A nanobody against a mycobacterial anti-sigma factor antagonist

We start with a nanobody that lays all three of its CDR loops across a largely hydrophobic patch of helices and loops on its target, an anti-sigma factor antagonist from Mycobacteriaceae. Every structure and binding effect here is predicted by computation, and none is measured at the bench.

The target sequence is: MDGQLCTENWVGRVAVVAASGDLDMLTAPQLRDAVQAALAKDPTGLIVDLTSVEFLGSAGMQVLMETHNQTDGAQTRFAVVADGPATSRPLKITGIADLIDLFSSLDDALGNLTA

The starting nanobody is: QVQLQESGGGLVQAGGSLRLSCAASGSDFLLLHAGWYRQAPGKEREFVAGINLANSTDYADSVKGRFTISRDNAKNTVYLQMNSLKPEDTAVYYCAVEVVVFYRGRGIGLDRDTYWGQGTQVTVSS

Structure prediction before any mutation:
Amino acid sequence: MDGQLCTENWVGRVAVVAASGDLDMLTAPQLRDAVQAALAKDPTGLIVDLTSVEFLGSAGMQVLMETHNQTDGAQTRFAVVADGPATSRPLKITGIADLIDLFSSLDDALGNLTA
Amino acid sequence: QVQLQESGGGLVQAGGSLRLSCAASGSDFLLLHAGWYRQAPGKEREFVAGINLANSTDYADSVKGRFTISRDNAKNTVYLQMNSLKPEDTAVYYCAVEVVVFYRGRGIGLDRDTYWGQGTQVTVSS
């Protein structure tokens, strides 16, 4: 299998972009591209699922903030799923968790975005 | 570690404009908050403008409408556009940034710290 770090799935009109492995300067462009491809399809919601991410560096966090800034005040709602020391804890320590909609599970994020 | 390079200061006539820059460099850091402060001779250092990761901005009342803070995250650079300058704006201007530095060792290490520039002189003549 080619090393696909990101996948795109849909629950209704909500796009779910799941990432895995390390999100750093070398790999964050793949996440950015996957997010942009999903947004181009005009979803009502976009979830970036970091459940399988093992390292979330500054480059990955910048993609999340770019996505937040692009969607803030727009038609598409944006949420992030992260639950673990490699993802949710760095997001909380950096203060990014106070700026974005962060959920501990995909089900919670989907429930929020489809309400 | 993070290094700051300030530029853009100088001498300008009242009513003129200057653009200050503060470029942050280093390995694997995230620039959270950035701001400009100034200190005139015999006065305390005062806040001028600030900007966070979401581009939310804040300004001292004395500069609102004349100064604009902005950031370029791809370059890790913060700017202060200063228009309609007055002699009262004469001061040393300091960039301050709050960053998180990431370490990859045996796990994810995070250091949150604040860095200050050396200051750049802005002088506004009548």

Numbering runs sequentially along each chain and follows no antibody scheme. From CDR1, Asp28 and the backbone of Phe29 hydrogen-bond to target Ser58, while Leu30 and Leu32 lean on target Thr94. CDR2 meets target Met65, Ile96 and Leu99. CDR3 stretches from a salt bridge with target Asp24, over Phe55 and Pro90, to the backbone of Ile93. Each new design is compared with the parent, meaning the best design so far, and all mutations are in the binder.

1. We begin with p.Leu30Val and p.Phe102His. In the parent, Leu30 of CDR1 rests against target Ser58, Met61, Gln62 and Thr94, and Phe102 of CDR3 covers Gly57, Ser58 and Met61. The design ranks worse. It has no reliable pose, so we can only infer that a shorter side chain and a more polar ring may cover the Met61 area less well.

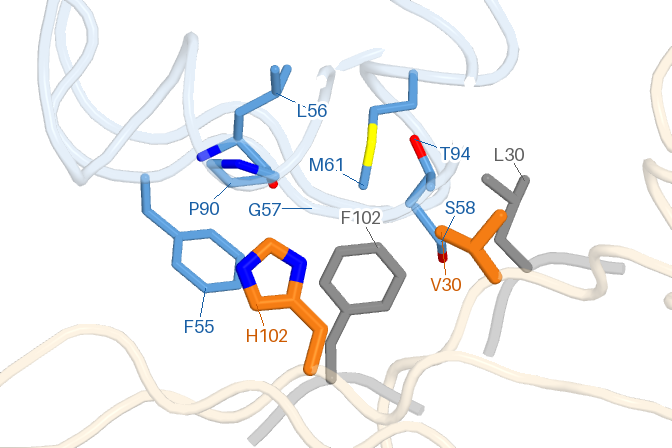
Mutations p.Phe102His and p.Leu30Val near target Ser58, Met61 and Thr94, with old side chains gray, new ones orange and target residues blue. Only one of the repeated predictions is pictured each time, with dashes for its possible hydrogen bonds; the discussion ignores those that don't recur across predictions.

2. Next come p.Leu32Phe and p.Ile108Leu. Leu32 touches target Thr94, and Ile108, in CDR3, touches target Phe55 and Ala86. The calculation disfavors the pair and cannot place the binder with confidence. Both positions stay hydrophobic, which suggests a problem of size or shape, though we cannot say at which one.

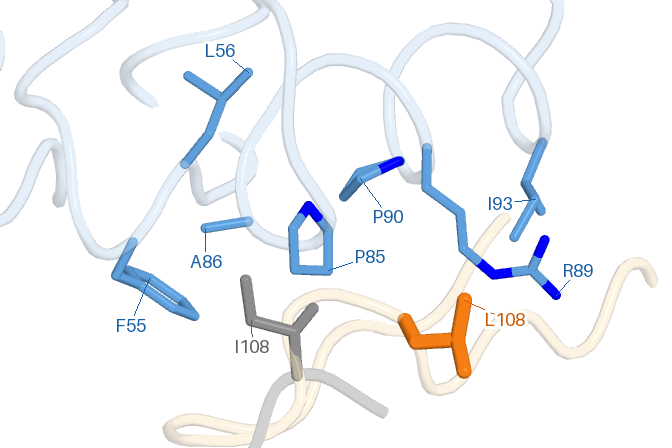
Mutation p.Ile108Leu, laid onto the parent's pose beside target Phe55, Ala86 and Pro90.

3. Now take p.Arg112Ser alone. This CDR3 arginine donates a hydrogen bond to the backbone of target Ile93. The result is a poorer predicted binder, with no dependable pose. Serine can form hydrogen bonds too, but it is probably too short to reach this one.

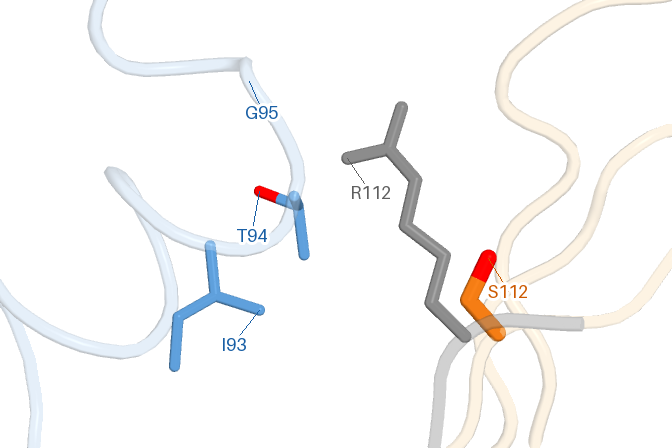
Mutation p.Arg112Ser beside target Ile93, Thr94 and Gly95.

4. This design combines p.Leu30Thr with p.Val100Asn. Both original residues lie against target Thr94, and Leu30 also meets the helix carrying Met61. The design is inferior by the score, and its placement is uncertain. A plausible reading is that polar groups pay to shed their water here without finding partners in return.

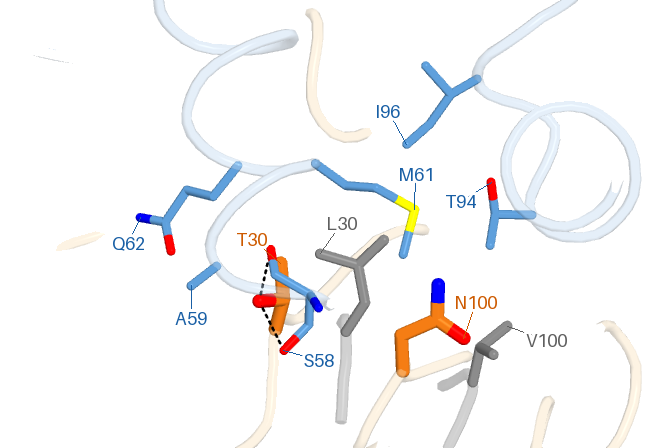
Mutations p.Leu30Thr and p.Val100Asn near target Met61, Gln62 and Thr94.

5. With p.Arg112Thr, a small, branched alcohol replaces the arginine that bonds to target Ile93. The predicted effect is negative. No trustworthy pose emerges, but threonine presumably lacks the reach, just as serine does.

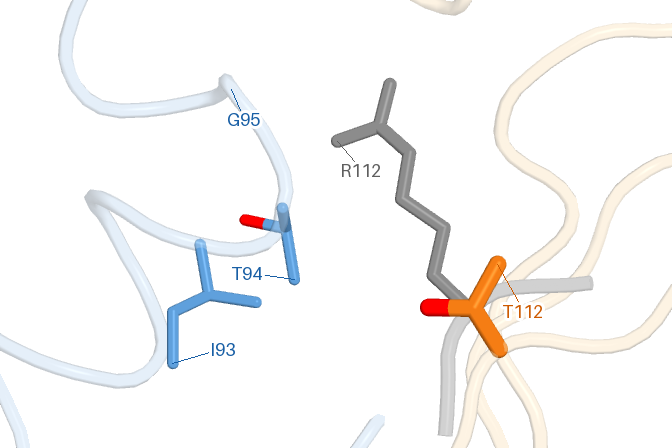
Mutation p.Arg112Thr with target Ile93, Thr94 and Gly95.

6. Mutation p.Arg112Tyr offers that same target Ile93 backbone a longer, aromatic hydrogen-bond donor. It ranks worse, again without a clear pose, and the starting design remains the parent. So size alone does not seem sufficient, and arginine's flexibility or charge may matter as well.

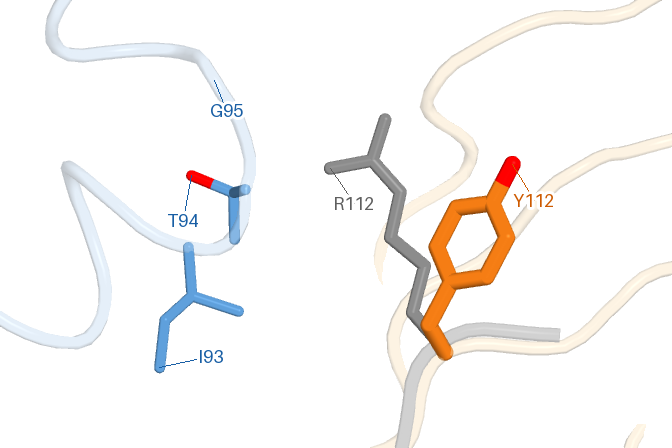
Mutation p.Arg112Tyr next to target Ile93, Thr94 and Gly95.

7. Consider p.Phe102Glu with p.Ile108Gln. Phe102 covers target Gly57, Ser58 and Met61, and Ile108 sits on Phe55 and Ala86. This design is favored by the calculation and becomes the parent. Glu102 gives up Met61 but hydrogen-bonds to both the backbone and side chain of target Ser58, while binder Asp28 loses its bond to that serine. Gln108 keeps the Phe55 contact. A carboxylate suits a backbone amide and a hydroxyl, but either mutation could be responsible for the gain.

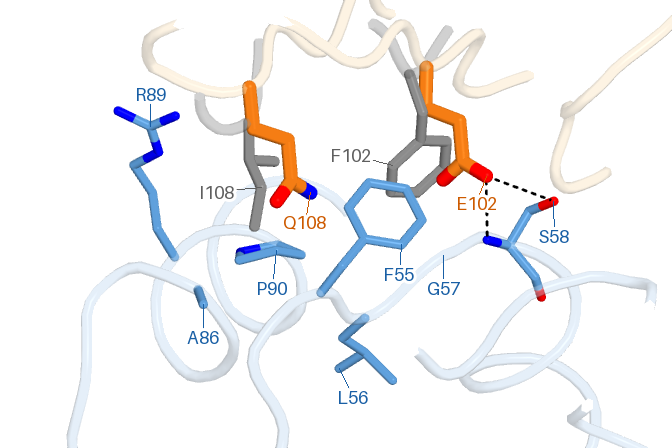
Mutations p.Phe102Glu and p.Ile108Gln among target Phe55, Gly57, Ser58 and Ala86.

8. Here we have p.Phe29Ser, p.Leu32Ile, p.Leu53Ile and p.Glu102Phe. In the parent, Phe29 only grazes target Ser58, and Leu32 only grazes Thr94. Leu53 of CDR2 contacts target Met65, Ile96 and Leu99, with a backbone hydrogen bond to Asn69, and Glu102 holds Ser58. The design is superior by the score, and all four mutations carry forward. The restored Phe102 spans target Phe55, Gly57, Ser58, Met61 and Thr94. Ile32 settles against Thr94, Ile53 keeps Met65 and Ile96, and Ser29 stays marginal. Elsewhere, binder Leu30 gains target Met65, and Gln108 gains Ala86 and a hydrogen bond to the Leu56 backbone. Broader packing alongside that bond may explain the result, though no single mutation can claim it.

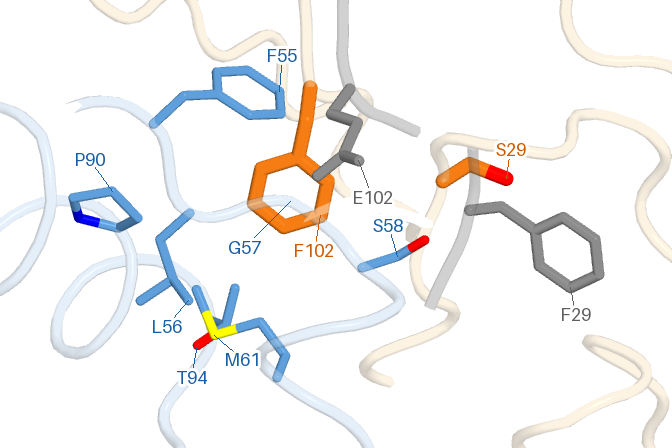
Mutations p.Glu102Phe and p.Phe29Ser near target Phe55, Ser58, Met61 and Thr94.

9. The next design carries p.Ile32Leu, p.Ile53Leu, p.Gln108Val and p.Leu110Ile. Ile32 touches target Thr94, and Ile53 touches Met65 and Ile96. Gln108 lies against target Phe55, Ala86 and Pro90 while bonding to Leu56, and Leu110 covers Arg89, Pro90 and Ile93. This is a far poorer predicted binder. The new leucines keep the same partners, but Val108 makes no stable contact and Ile110 loses Arg89. Binder Leu30 also leaves target Met65, and framework Asn73 loses its backbone bond to target Gln62. Position 108 is the leading suspect, since valine has neither glutamine's reach nor its amide.

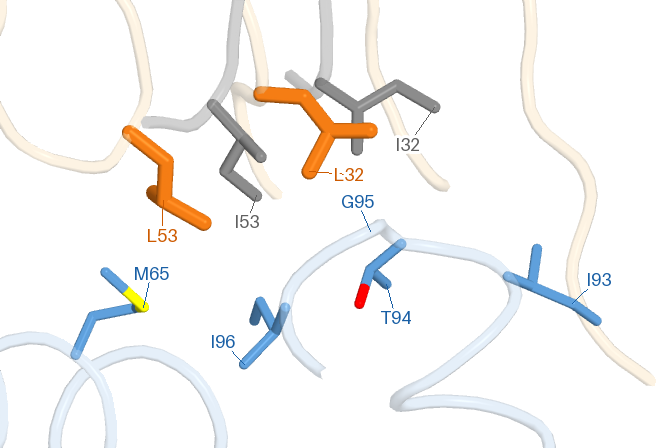
Mutations p.Ile53Leu and p.Ile32Leu beside target Met65, Thr94 and Ile96.

10. Now we combine p.Ile32Tyr, p.Ile53His, p.Ala54Tyr and p.Arg112Ala. The first three positions face target Thr94, Met65, Ile96 and Leu99, and Arg112 bonds to the Ile93 backbone. The design ranks far worse and yields no credible pose. Three new rings may crowd the surface, and alanine cannot supply the arginine's hydrogen bond, but we cannot separate these effects.

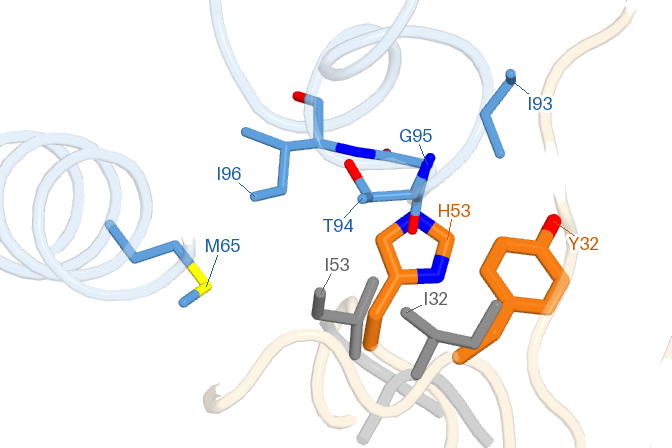
Mutations p.Ile53His and p.Ile32Tyr, laid onto the parent's pose near target Met65, Thr94 and Ile96.

11. Mutation p.Gln108Ile puts back the starting residue where glutamine touches target Phe55, Ala86 and Pro90 and bonds to the Leu56 backbone. The predicted effect is negative. Isoleucine keeps Phe55 and Ala86 but loses Pro90 and the hydrogen bond. Binder Leu30 also slips off target Met65, and Phe102 off Thr94. This isolates the preference for glutamine in this parent, probably because its stem can pack while its amide satisfies a backbone group.

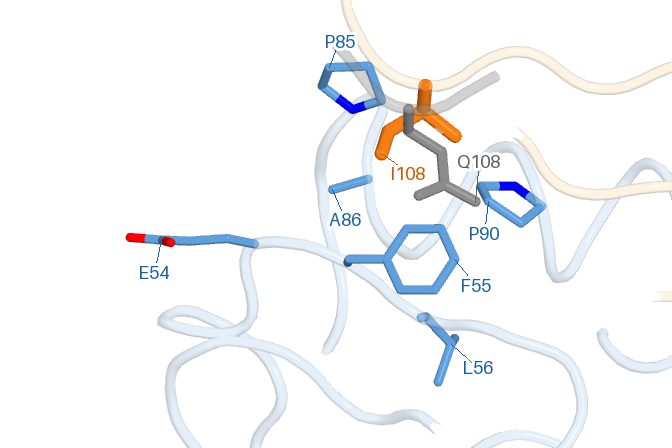
Mutation p.Gln108Ile among target Phe55, Leu56, Ala86 and Pro90.

12. We turn to p.Ser29Asn with p.Phe102His. Ser29 hardly reaches target Ser58, whereas Phe102 lies among Phe55, Gly57, Ser58, Met61 and Thr94. The calculation strongly disfavors this design and leaves its pose unresolved. Histidine may be a poor substitute for the larger, nonpolar ring, although both designs containing it also carry another mutation.

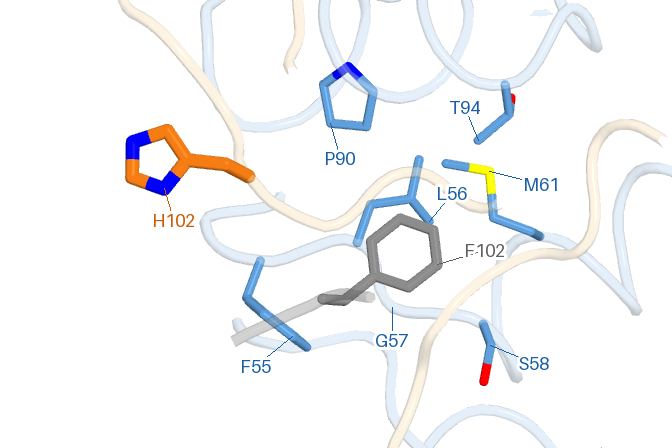
Mutation p.Phe102His, laid onto the parent's pose by target Phe55, Ser58 and Met61.

13. This design pairs p.Asp28Ser with p.Ile53Tyr. Asp28 only brushes target Phe55, Gly57 and Ser58, while Ile53 rests on Met65 and Ile96. It is far inferior by the score. With no secure pose, we can only suppose that tyrosine is too bulky there, or that the aspartate matters more than its light contacts suggest.

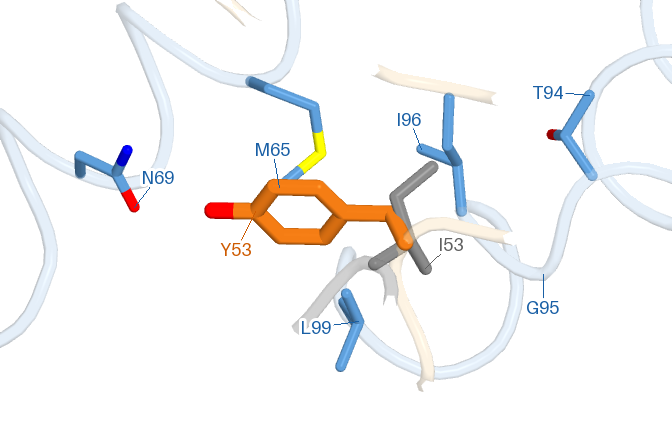
Mutation p.Ile53Tyr near target Met65, Asn69, Ile96 and Leu99.

14. Mutation p.Leu31Ile changes the branching of a CDR1 residue that has no lasting contact with the target. The design ranks better and becomes the parent. Ile31 makes no lasting contact either, while binder Leu30 loses target Met61 and Ile53 loses Ile96. The contacts do not explain this gain, and an effect on the loop's shape is only a guess.

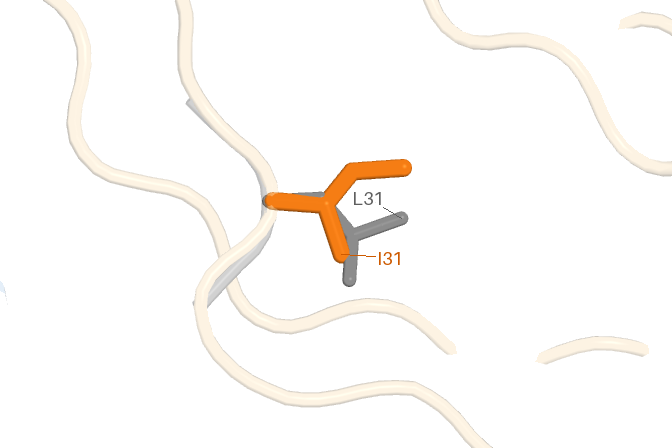
Mutation p.Leu31Ile, with no target residue near enough to be drawn.

15. Next is p.Arg104His. This CDR3 arginine forms salt bridges with target Asp22 and Asp24 and lies against Phe55. The design is a poorer predicted binder. Histidine keeps Phe55 and hydrogen-bonds to Asp22, but the salt bridges are gone. A shorter, mostly neutral side chain is probably a weaker match for the paired carboxylates.

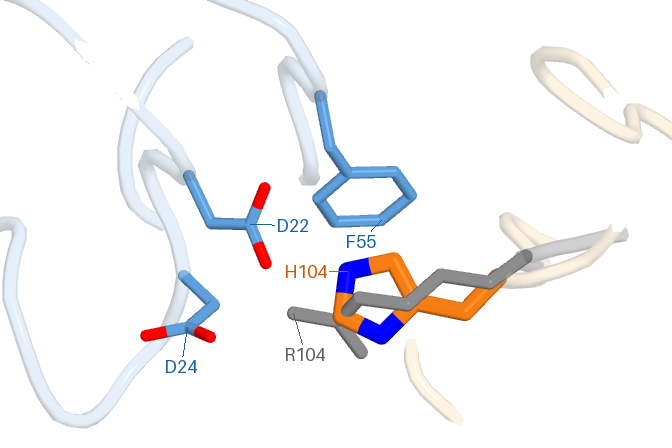
Mutation p.Arg104His beside target Asp22, Asp24 and Phe55.

16. Here p.Ala54Leu accompanies p.Arg104His. Ala54 of CDR2 touches target Leu99, and Arg104 engages the two target aspartates and Phe55. The pair is disfavored by the calculation. Leu54 finds no partner beyond Leu99, His104 retains only Phe55, and binder Leu110 loses target Arg89. The added hydrophobic bulk apparently does not make up for the missing charge.

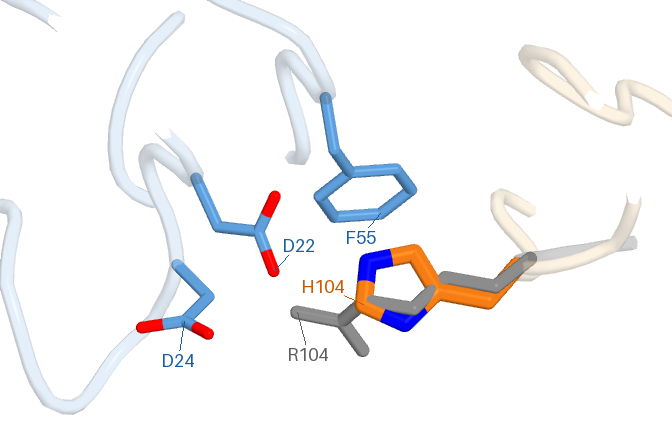
Mutation p.Arg104His in this design, with target Asp22, Asp24 and Phe55.

17. With p.Arg104Tyr, a phenol ring replaces the arginine at target Asp22, Asp24 and Phe55. The predicted effect is strongly negative. Tyrosine merely skims Phe55 and engages neither aspartate. The losses spread: binder Asp28 drops a bond to the target Ser58 backbone, Phe102 leaves Thr94, and Gln108 leaves Ala86. We may infer that the salt bridges also help position the rest of the interface.

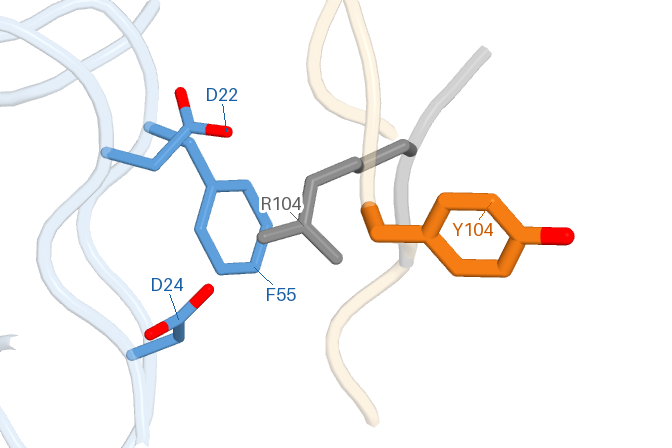
Mutation p.Arg104Tyr near target Asp22, Asp24 and Phe55.

The best design overall is design 14, which carries p.Phe29Ser, p.Leu31Ile, p.Leu32Ile, p.Leu53Ile and p.Ile108Gln. It ranks far better than the start, and its predicted interface is moderately confident.

Its sequence is: QVQLQESGGGLVQAGGSLRLSCAASGSDSLIIHAGWYRQAPGKEREFVAGINIANSTDYADSVKGRFTISRDNAKNTVYLQMNSLKPEDTAVYYCAVEVVVFYRGRGQGLDRDTYWGQGTQVTVSS

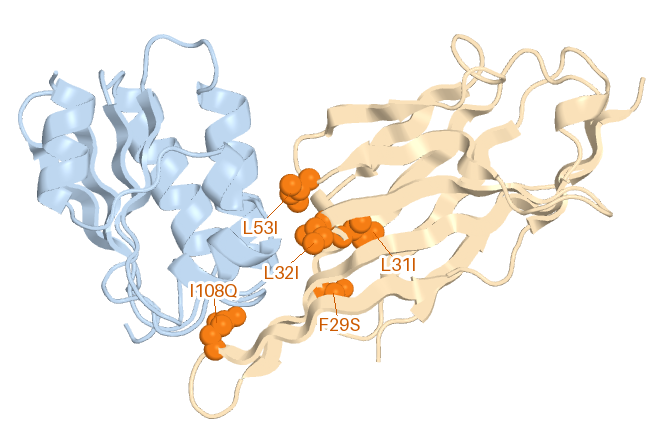
The whole final complex, with the target pale blue, the binder pale orange and side chains that differ from the start as orange spheres.

So what does this target want? The predictions favor a CDR3 that mixes hydrophobic packing with well-placed polar groups. The clearest preferences are arginine at binder position 104, facing target Asp22 and Asp24, and glutamine at 108, reaching the Leu56 backbone. Phenylalanine at 102 covers the patch around target Phe55, Met61 and Thr94, although glutamate there also appears in a favored design, bonded to Ser58. Binder Val100 and Leu110 supply packing against target Thr94, Arg89 and Pro90. Arginine is preferred at 112 as well, even though its bond to target Ile93 is not among the final contacts.

In the other loops, the predictions favor aliphatic side chains: binder Leu30, Ile32, Ile53 and Ala54 over target Met65, Thr94 and Leu99, with Ile31 helping for reasons the contacts leave open. Binder Asp28 and the backbone of Asn73 add hydrogen bonds to target Ser58 and Gln62, respectively. The calculations argue against replacing either arginine or trading Gln108 for a purely hydrophobic residue. More tentatively, because those mutations come in groups, they argue against aromatic rings at 32, 53 and 54, histidine at 102, and smaller or more polar residues at 30 and 100.